Engineer: Which surface of the target does this nanobody cover?

Analyst: A patch of helix, strand and loop on an SCP2 domain-containing protein from an unclassified Hyphomicrobium. All structures and binding changes here are computed, not measured.

Engineer: The target sequence is MIGLFERLPALVEANADLVKRGRFLSTDFALVVGATPLLVRVEAGRVTSVARGPFLLRPWTFSITAAPETWLKLLKPVPDPGTHDLMALSKVGLARIEGNLQPFMANLQVIKDIVTAPRALM

The starting nanobody is QVQLVESGGGLVQPGGSLRLSCAASGFTFSINTMSWVRQAPGEGFEWVSSINDGGRVNDGDSAKGRFTTSRDDAKNTLYLQMSNLQPEDTGVYYCATSERLSPGNHRLSWGQGTQVTVSS

This is the structural model for those sequences.
Amino acid sequence: MIGLFERLPALVEANADLVKRGRFLSTDFALVVGATPLLVRVEAGRVTSVARGPFLLRPWTFSITAAPETWLKLLKPVPDPGTHDLMALSKVGLARIEGNLQPFMANLQVIKDIVTAPRALM
Amino acid sequence: QVQLVESGGGLVQPGGSLRLSCAASGFTFSINTMSWVRQAPGEGFEWVSSINDGGRVNDGDSAKGRFTTSRDDAKNTLYLQMSNLQPEDTGVYYCATSERLSPGNHRLSWGQGTQVTVSS
């Protein structure tokens, strides 16, 4: 699971359409897998790094937290209805979205496509 | 507990209008940014609009020119006035809030949604 997210820089870079659609997004956010935070840095639609925690000062703008098994359901190549989207997971309490939420809300589809890019390796 | 209850959805013909409401309780409505988000059948969620505590509205591409977002802090109610509705506007419309938990920390909370169907 964590290893899949660590490949985000290459996976997103290989998707030129996604980089173009996200070109006005620059943010850092945490993907929290159970208790392990992964700091994802995005610059102009490109994922420039993924760093594995722990982190002393929470160096991210917002976080998305879910159990490892929830992340596995989201990343299935053909995910089931109800676990196919971050917002669906948030609605039922399987994912928690916290922090400064403006960049998340304004970029829902780009952030979803970044987070689900590892489906290509499944 | 945060409670958001949407209403006002229904079936309308193309070109029609609907006014959606979201009754809010369990948090301080007047200090939180409120949002409308929609989901078409089988698709992802799309941000429609947000309105901050000062009444400033930010619209997503789907809302520009057709939808008006407003709030009534005295009634703890968020509104979406939709006009010139088209079949692609069909979906479930959700009220959402960035609930302030502590300084600098907000949590996304959701209503149950109201169905809007645009069909001849």

Numbering is sequential along each chain, and mutations go into the template, the best binder so far. What does R107E in CDR3 do?

Analyst: Binder Arg107 forms a salt bridge with target Glu98, near target Arg96. Computed binding goes down. The glutamate lies against both, probably repelled by Glu98, and binder His106 leaves target Leu101.

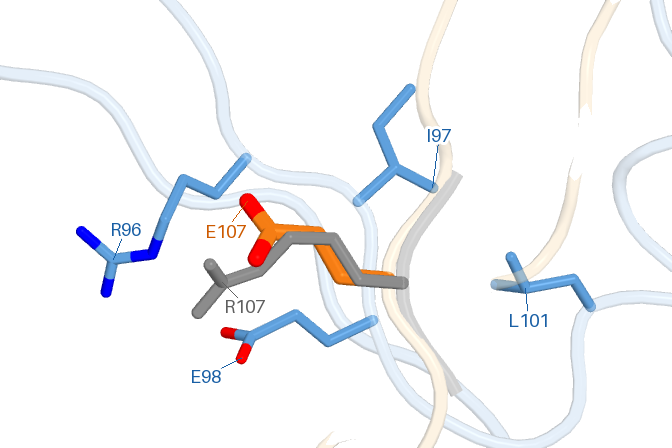
R107E beside target Arg96, Glu98 and Leu101, with the old side chain gray, the new orange and the target blue. Dashes in these pictures mark polar contacts in a single prediction; the discussion ignores those that don't recur across predictions.

Engineer: And N105R with R107H, both in CDR3?

Analyst: Binder Asn105 grazes target Glu98 and Gly99, while Arg107 makes the salt bridge. The pair lowers computed binding. Both replacements only skim the target, and contacts gained elsewhere apparently don't compensate.

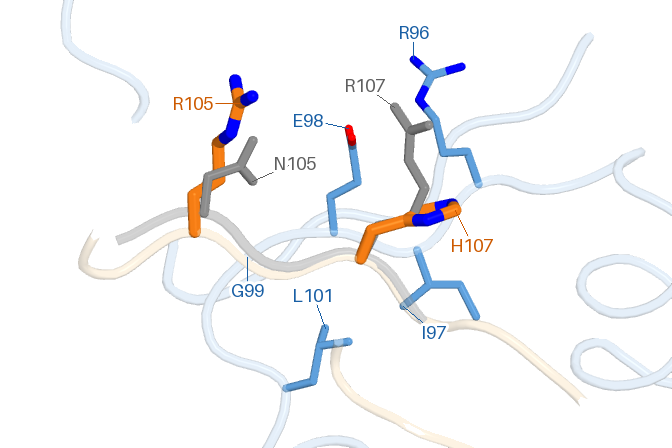
N105R and R107H near target Arg96, Glu98 and Gly99.

Engineer: What about G104S with L108Y in that loop?

Analyst: Binder Gly104 brushes target Gly99. Binder Leu108 nestles among target Met87, Ile97, Leu101 and Met105, with a backbone hydrogen bond to Ile97. Computed binding goes far down, and no reliable pose emerges. Tyrosine may be too bulky for this hydrophobic pocket, though the serine could contribute.

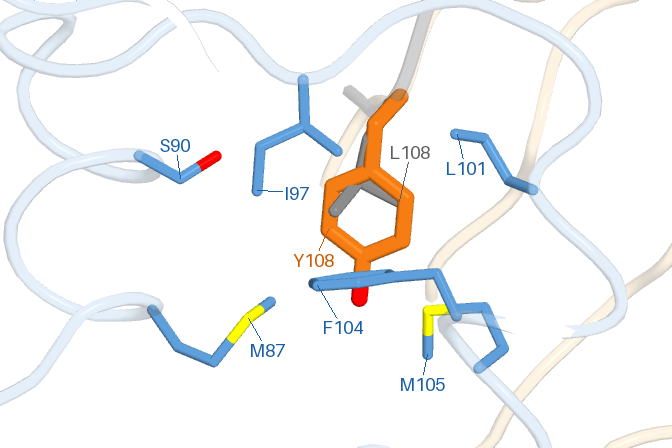
L108Y among target Met87, Ile97, Leu101 and Met105.

Engineer: Suppose G104S comes with L108R instead?

Analyst: The same glycine and pocket leucine are replaced, and computed binding drops steeply. Arginine keeps the backbone bond but stops packing against target Met87 and Ile97. A charge probably suits these greasy neighbours poorly, though it isn't tested alone.

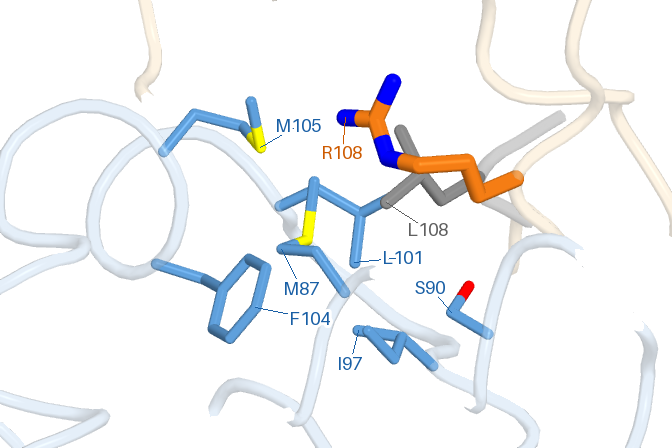
L108R with target Met87, Ile97, Leu101 and Met105.

Engineer: How does H106N fare?

Analyst: Binder His106, in CDR3, touches target Leu101 and bonds backbone to backbone with target Gly99. Computed binding goes up. Asparagine keeps both contacts and adds a hydrogen bond from its side chain to the Gly99 backbone, a plausible source of the gain. This mutant becomes the template.

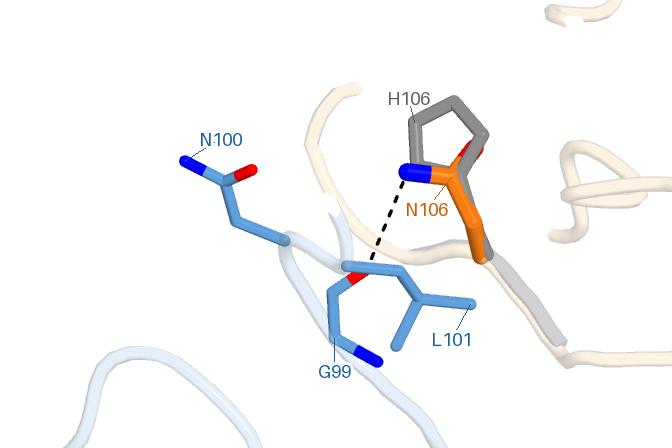
H106N beside target Gly99 and Leu101.

Engineer: What of S35F in CDR1 with N58R in CDR2?

Analyst: Binder Ser35 hardly reaches target Met105, and Asn58 hardly reaches target Gln102. Together the mutations raise computed binding, and both are kept. Phenylalanine covers target Leu101 and Met105, and arginine rests on Gln102. Binder Val37 now meets target Met87 and Met105, and binder Ser50 bonds to Gln102. Fuller packing seems to outweigh losses that include Asn106's added bond.

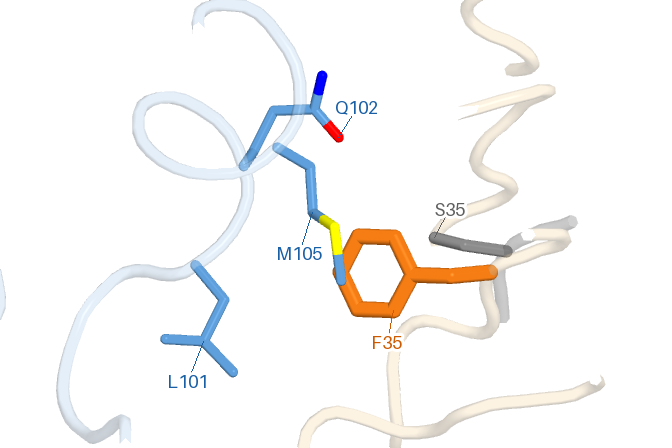
S35F facing target Leu101, Gln102 and Met105.

Engineer: Staying in CDR2, what do S50D and R58M do?

Analyst: Binder Ser50 hydrogen-bonds to target Gln102, and binder Arg58 lies against it. Computed binding falls sharply. Both replacements scarcely reach Gln102, and binder Val37 loses its methionine contacts, suggesting that the original pair helps seat this face.

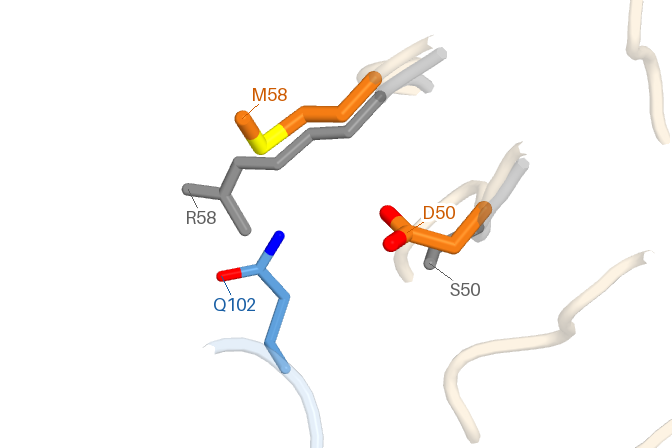
S50D and R58M around target Gln102.

Engineer: And N106Y?

Analyst: Binder Asn106 holds its backbone bond to target Gly99. Computed binding goes down a long way. That bond survives, but binder Val37, Ser98 and Leu108 each lose a hydrophobic contact, so the large ring may disturb how the nanobody sits.

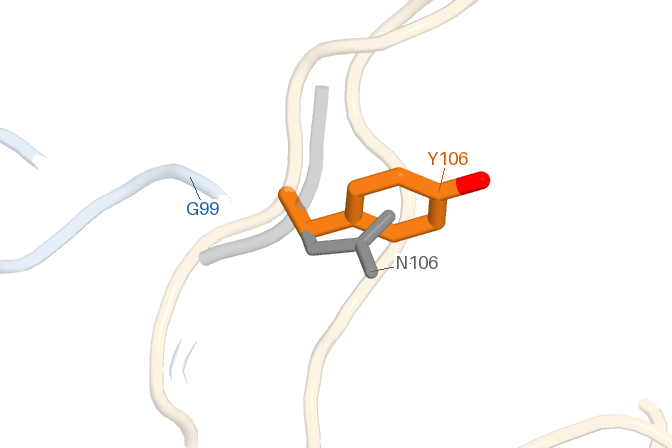
N106Y next to target Gly99.

Engineer: What happens with F35S and N106H?

Analyst: Binder Phe35 covers target Leu101 and Met105, and Asn106 bonds to target Gly99. Restoring the starting residues sends computed binding down. Histidine regains Leu101, but serine only grazes Met105 and binder Val37 loses its packing. The missing ring is a likely, though unisolated, cause.

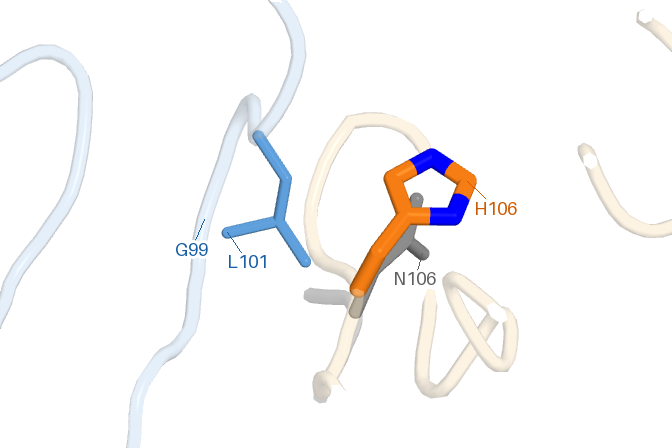
N106H beside target Gly99 and Leu101.

Engineer: How about F35I alone?

Analyst: It replaces that ring over target Leu101 and Met105. The fall in computed binding is large. Isoleucine reaches only Met105, and binder Val37 and Ser50 lose their contacts. Hydrophobicity alone seems insufficient, and the branched shape may fit badly.

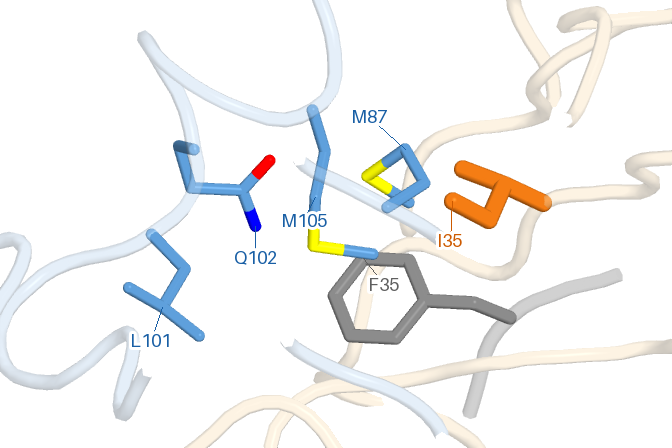
F35I near target Met87, Leu101, Gln102 and Met105.

Engineer: And F35R with R58K?

Analyst: Binder Phe35 sits on the hydrophobic patch and binder Arg58 on target Gln102. Computed binding goes down markedly. The replacements keep those contacts, and Arg35 even bonds to Gln102, but binder Val37 and Leu108 lose methionine contacts. A charge may unsettle the surrounding packing.

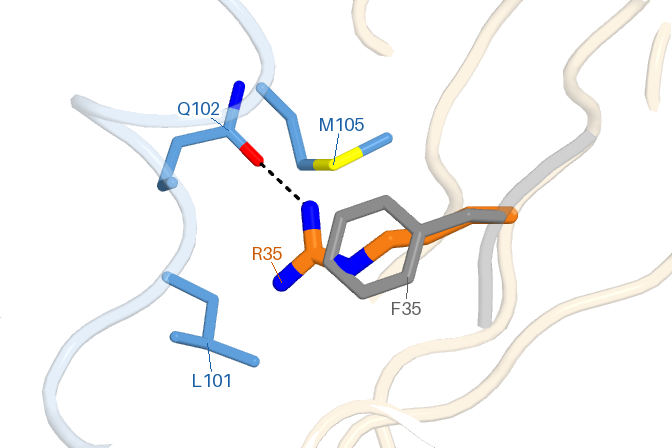
F35R against target Leu101, Gln102 and Met105.

Engineer: Back in CDR3, what do P103Y and R107P give?

Analyst: Binder Pro103 has no lasting contact, while Arg107 touches target Arg96 and pairs with target Glu98. Computed binding rises, making this the template. Tyrosine just brushes the target's Arg58, and proline rests on Arg96. Binder Ser98 and Asn105 gain contacts with target Gly99 as Asn106 loses its bond, and binder Phe35 reaches target Gln102. The salt bridge is thus dispensable here. Proline may help by stiffening the loop and removing a positive charge near Arg96, but neither mutation can take sole credit.

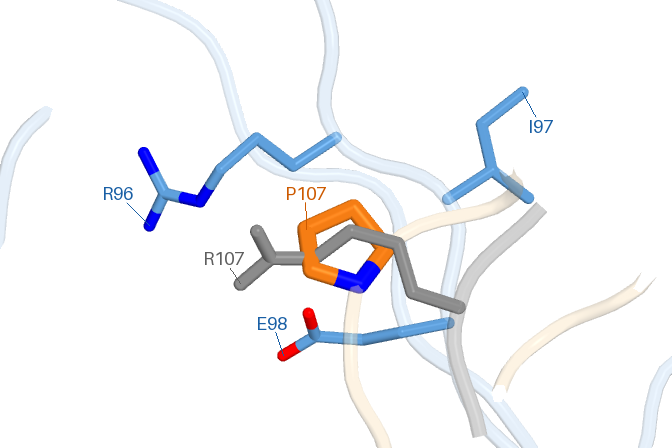
R107P beside target Arg96, Ile97 and Glu98.

Engineer: What about S98T with Y103N, also in CDR3?

Analyst: Binder Ser98 bonds to the target's Gly99 backbone and touches its Leu101, while Tyr103 skims the target's Arg58. Down goes computed binding. Threonine keeps Leu101 but loses the bond, asparagine finds no steady partner, and binder Phe35 and Asn105 each shed a contact. The loop probably fits less closely.

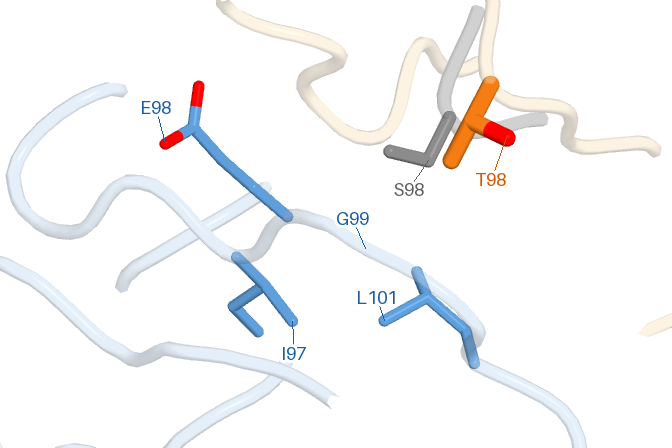
S98T near target Gly99 and Leu101.

Engineer: And L108H by itself?

Analyst: Binder Leu108 fills the pocket of target Met87, Ile97, Leu101 and Met105. Computed binding plunges, with no dependable pose. This single change suggests that a polar ring cannot stand in for leucine.

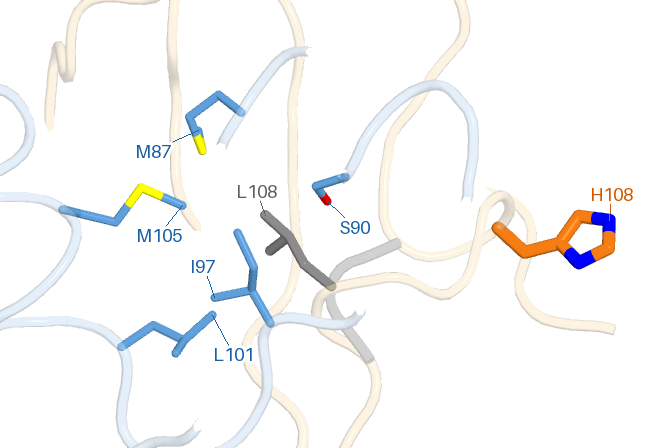
L108H, overlaid on the template's pose, among target Met87, Ile97, Leu101 and Met105.

Engineer: How do F35V and P107H fare?

Analyst: Binder Phe35 spans target Leu101, Gln102 and Met105, and Pro107 touches target Arg96. Computed binding goes far down. The pose is too uncertain to explain why, although valine is branched like the isoleucine tried there.

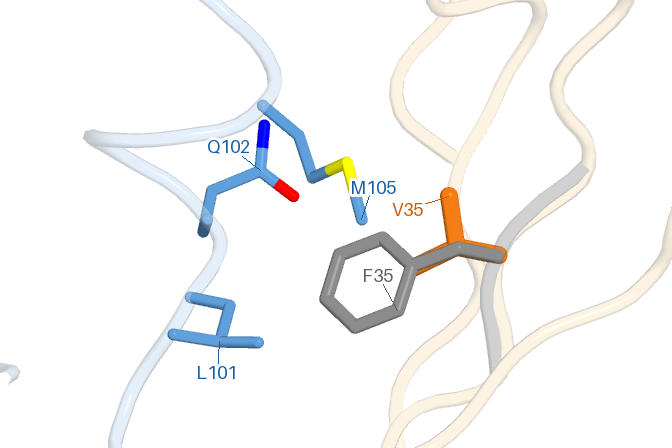
F35V, overlaid on the template's pose, near target Leu101, Gln102 and Met105.

Engineer: What about F35L with L108M?

Analyst: Binder Phe35 and Leu108 both press on target Leu101 and Met105. Computed binding suffers a large drop, leaving no trustworthy pose. Both replacements are hydrophobic, so shape probably matters at one or both positions.

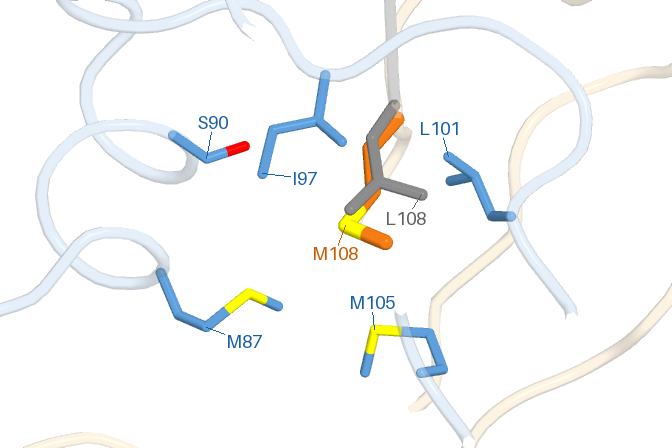
L108M among target Met87, Ile97, Leu101 and Met105.

Engineer: And F35Y with L108F?

Analyst: These replace the same two residues over target Leu101 and Met105. Computed binding declines steeply. Tyrosine keeps only Met105, phenylalanine keeps the backbone bond but loses packing on target Ile97, and binder Val37 and Ser98 lose contacts. Extra bulk may prevent close seating.

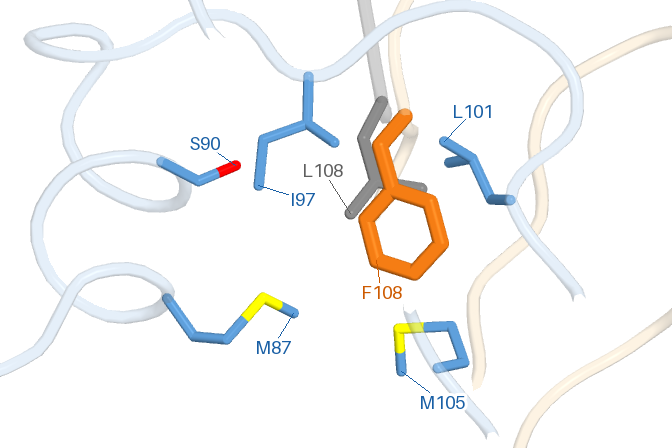
L108F with target Met87, Ile97, Leu101 and Met105.

Engineer: What do F35I and Y103E do together?

Analyst: Binder Phe35 covers target Leu101, Gln102 and Met105, while Tyr103 grazes the target's Arg58. Computed binding goes down heavily, and the pose is unresolved. Isoleucine alone has a large cost in an earlier template, so it may be enough to explain this.

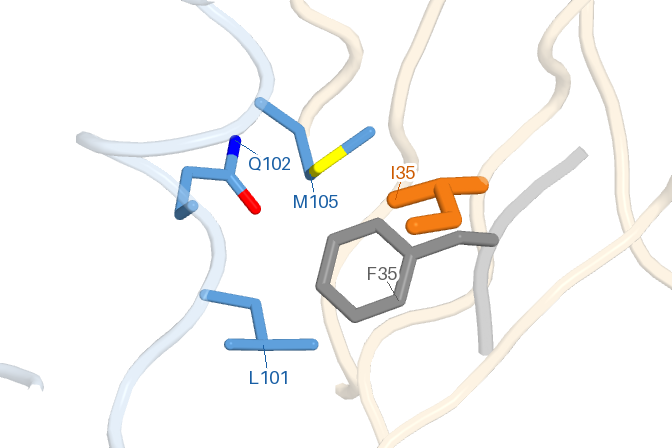
F35I near target Leu101, Gln102 and Met105.

Engineer: Which design is best overall?

Analyst: The one carrying S35F, N58R, P103Y, H106N and R107P. Its computed binding is far above the start's, and its interface is confidently predicted.

Its sequence is QVQLVESGGGLVQPGGSLRLSCAASGFTFSINTMFWVRQAPGEGFEWVSSINDGGRVRDGDSAKGRFTTSRDDAKNTLYLQMSNLQPEDTGVYYCATSERLSYGNNPLSWGQGTQVTVSS

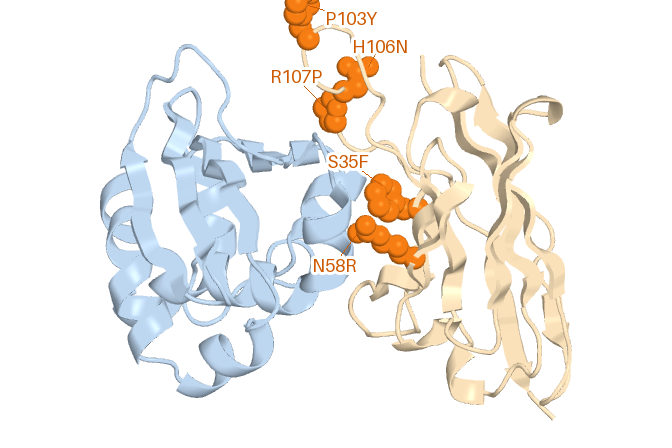
The final complex, with the target pale blue, the binder pale orange and the mutated side chains as orange spheres.

Engineer: So what does this target want from a binder?

Analyst: The predictions favor close hydrophobic packing around target Met87, Ile97, Leu101 and Met105, led by binder Leu108, with its backbone bond to Ile97, and Phe35. The binder's framework residues Val37, Phe45, Trp47, Tyr94 and Trp110 extend the cover across the helices.

At the rim, they favor binder Ser50 and Arg58 against target Gln102, binder Ser98 bonding to target Gly99, a compact asparagine at 106, and Pro107 together with Tyr103, though most of these are tested only in pairs. They disfavor branched or charged side chains at binder position 35, rings or charges at 108, tyrosine at 106, and glutamate at 107 beside the target's Glu98.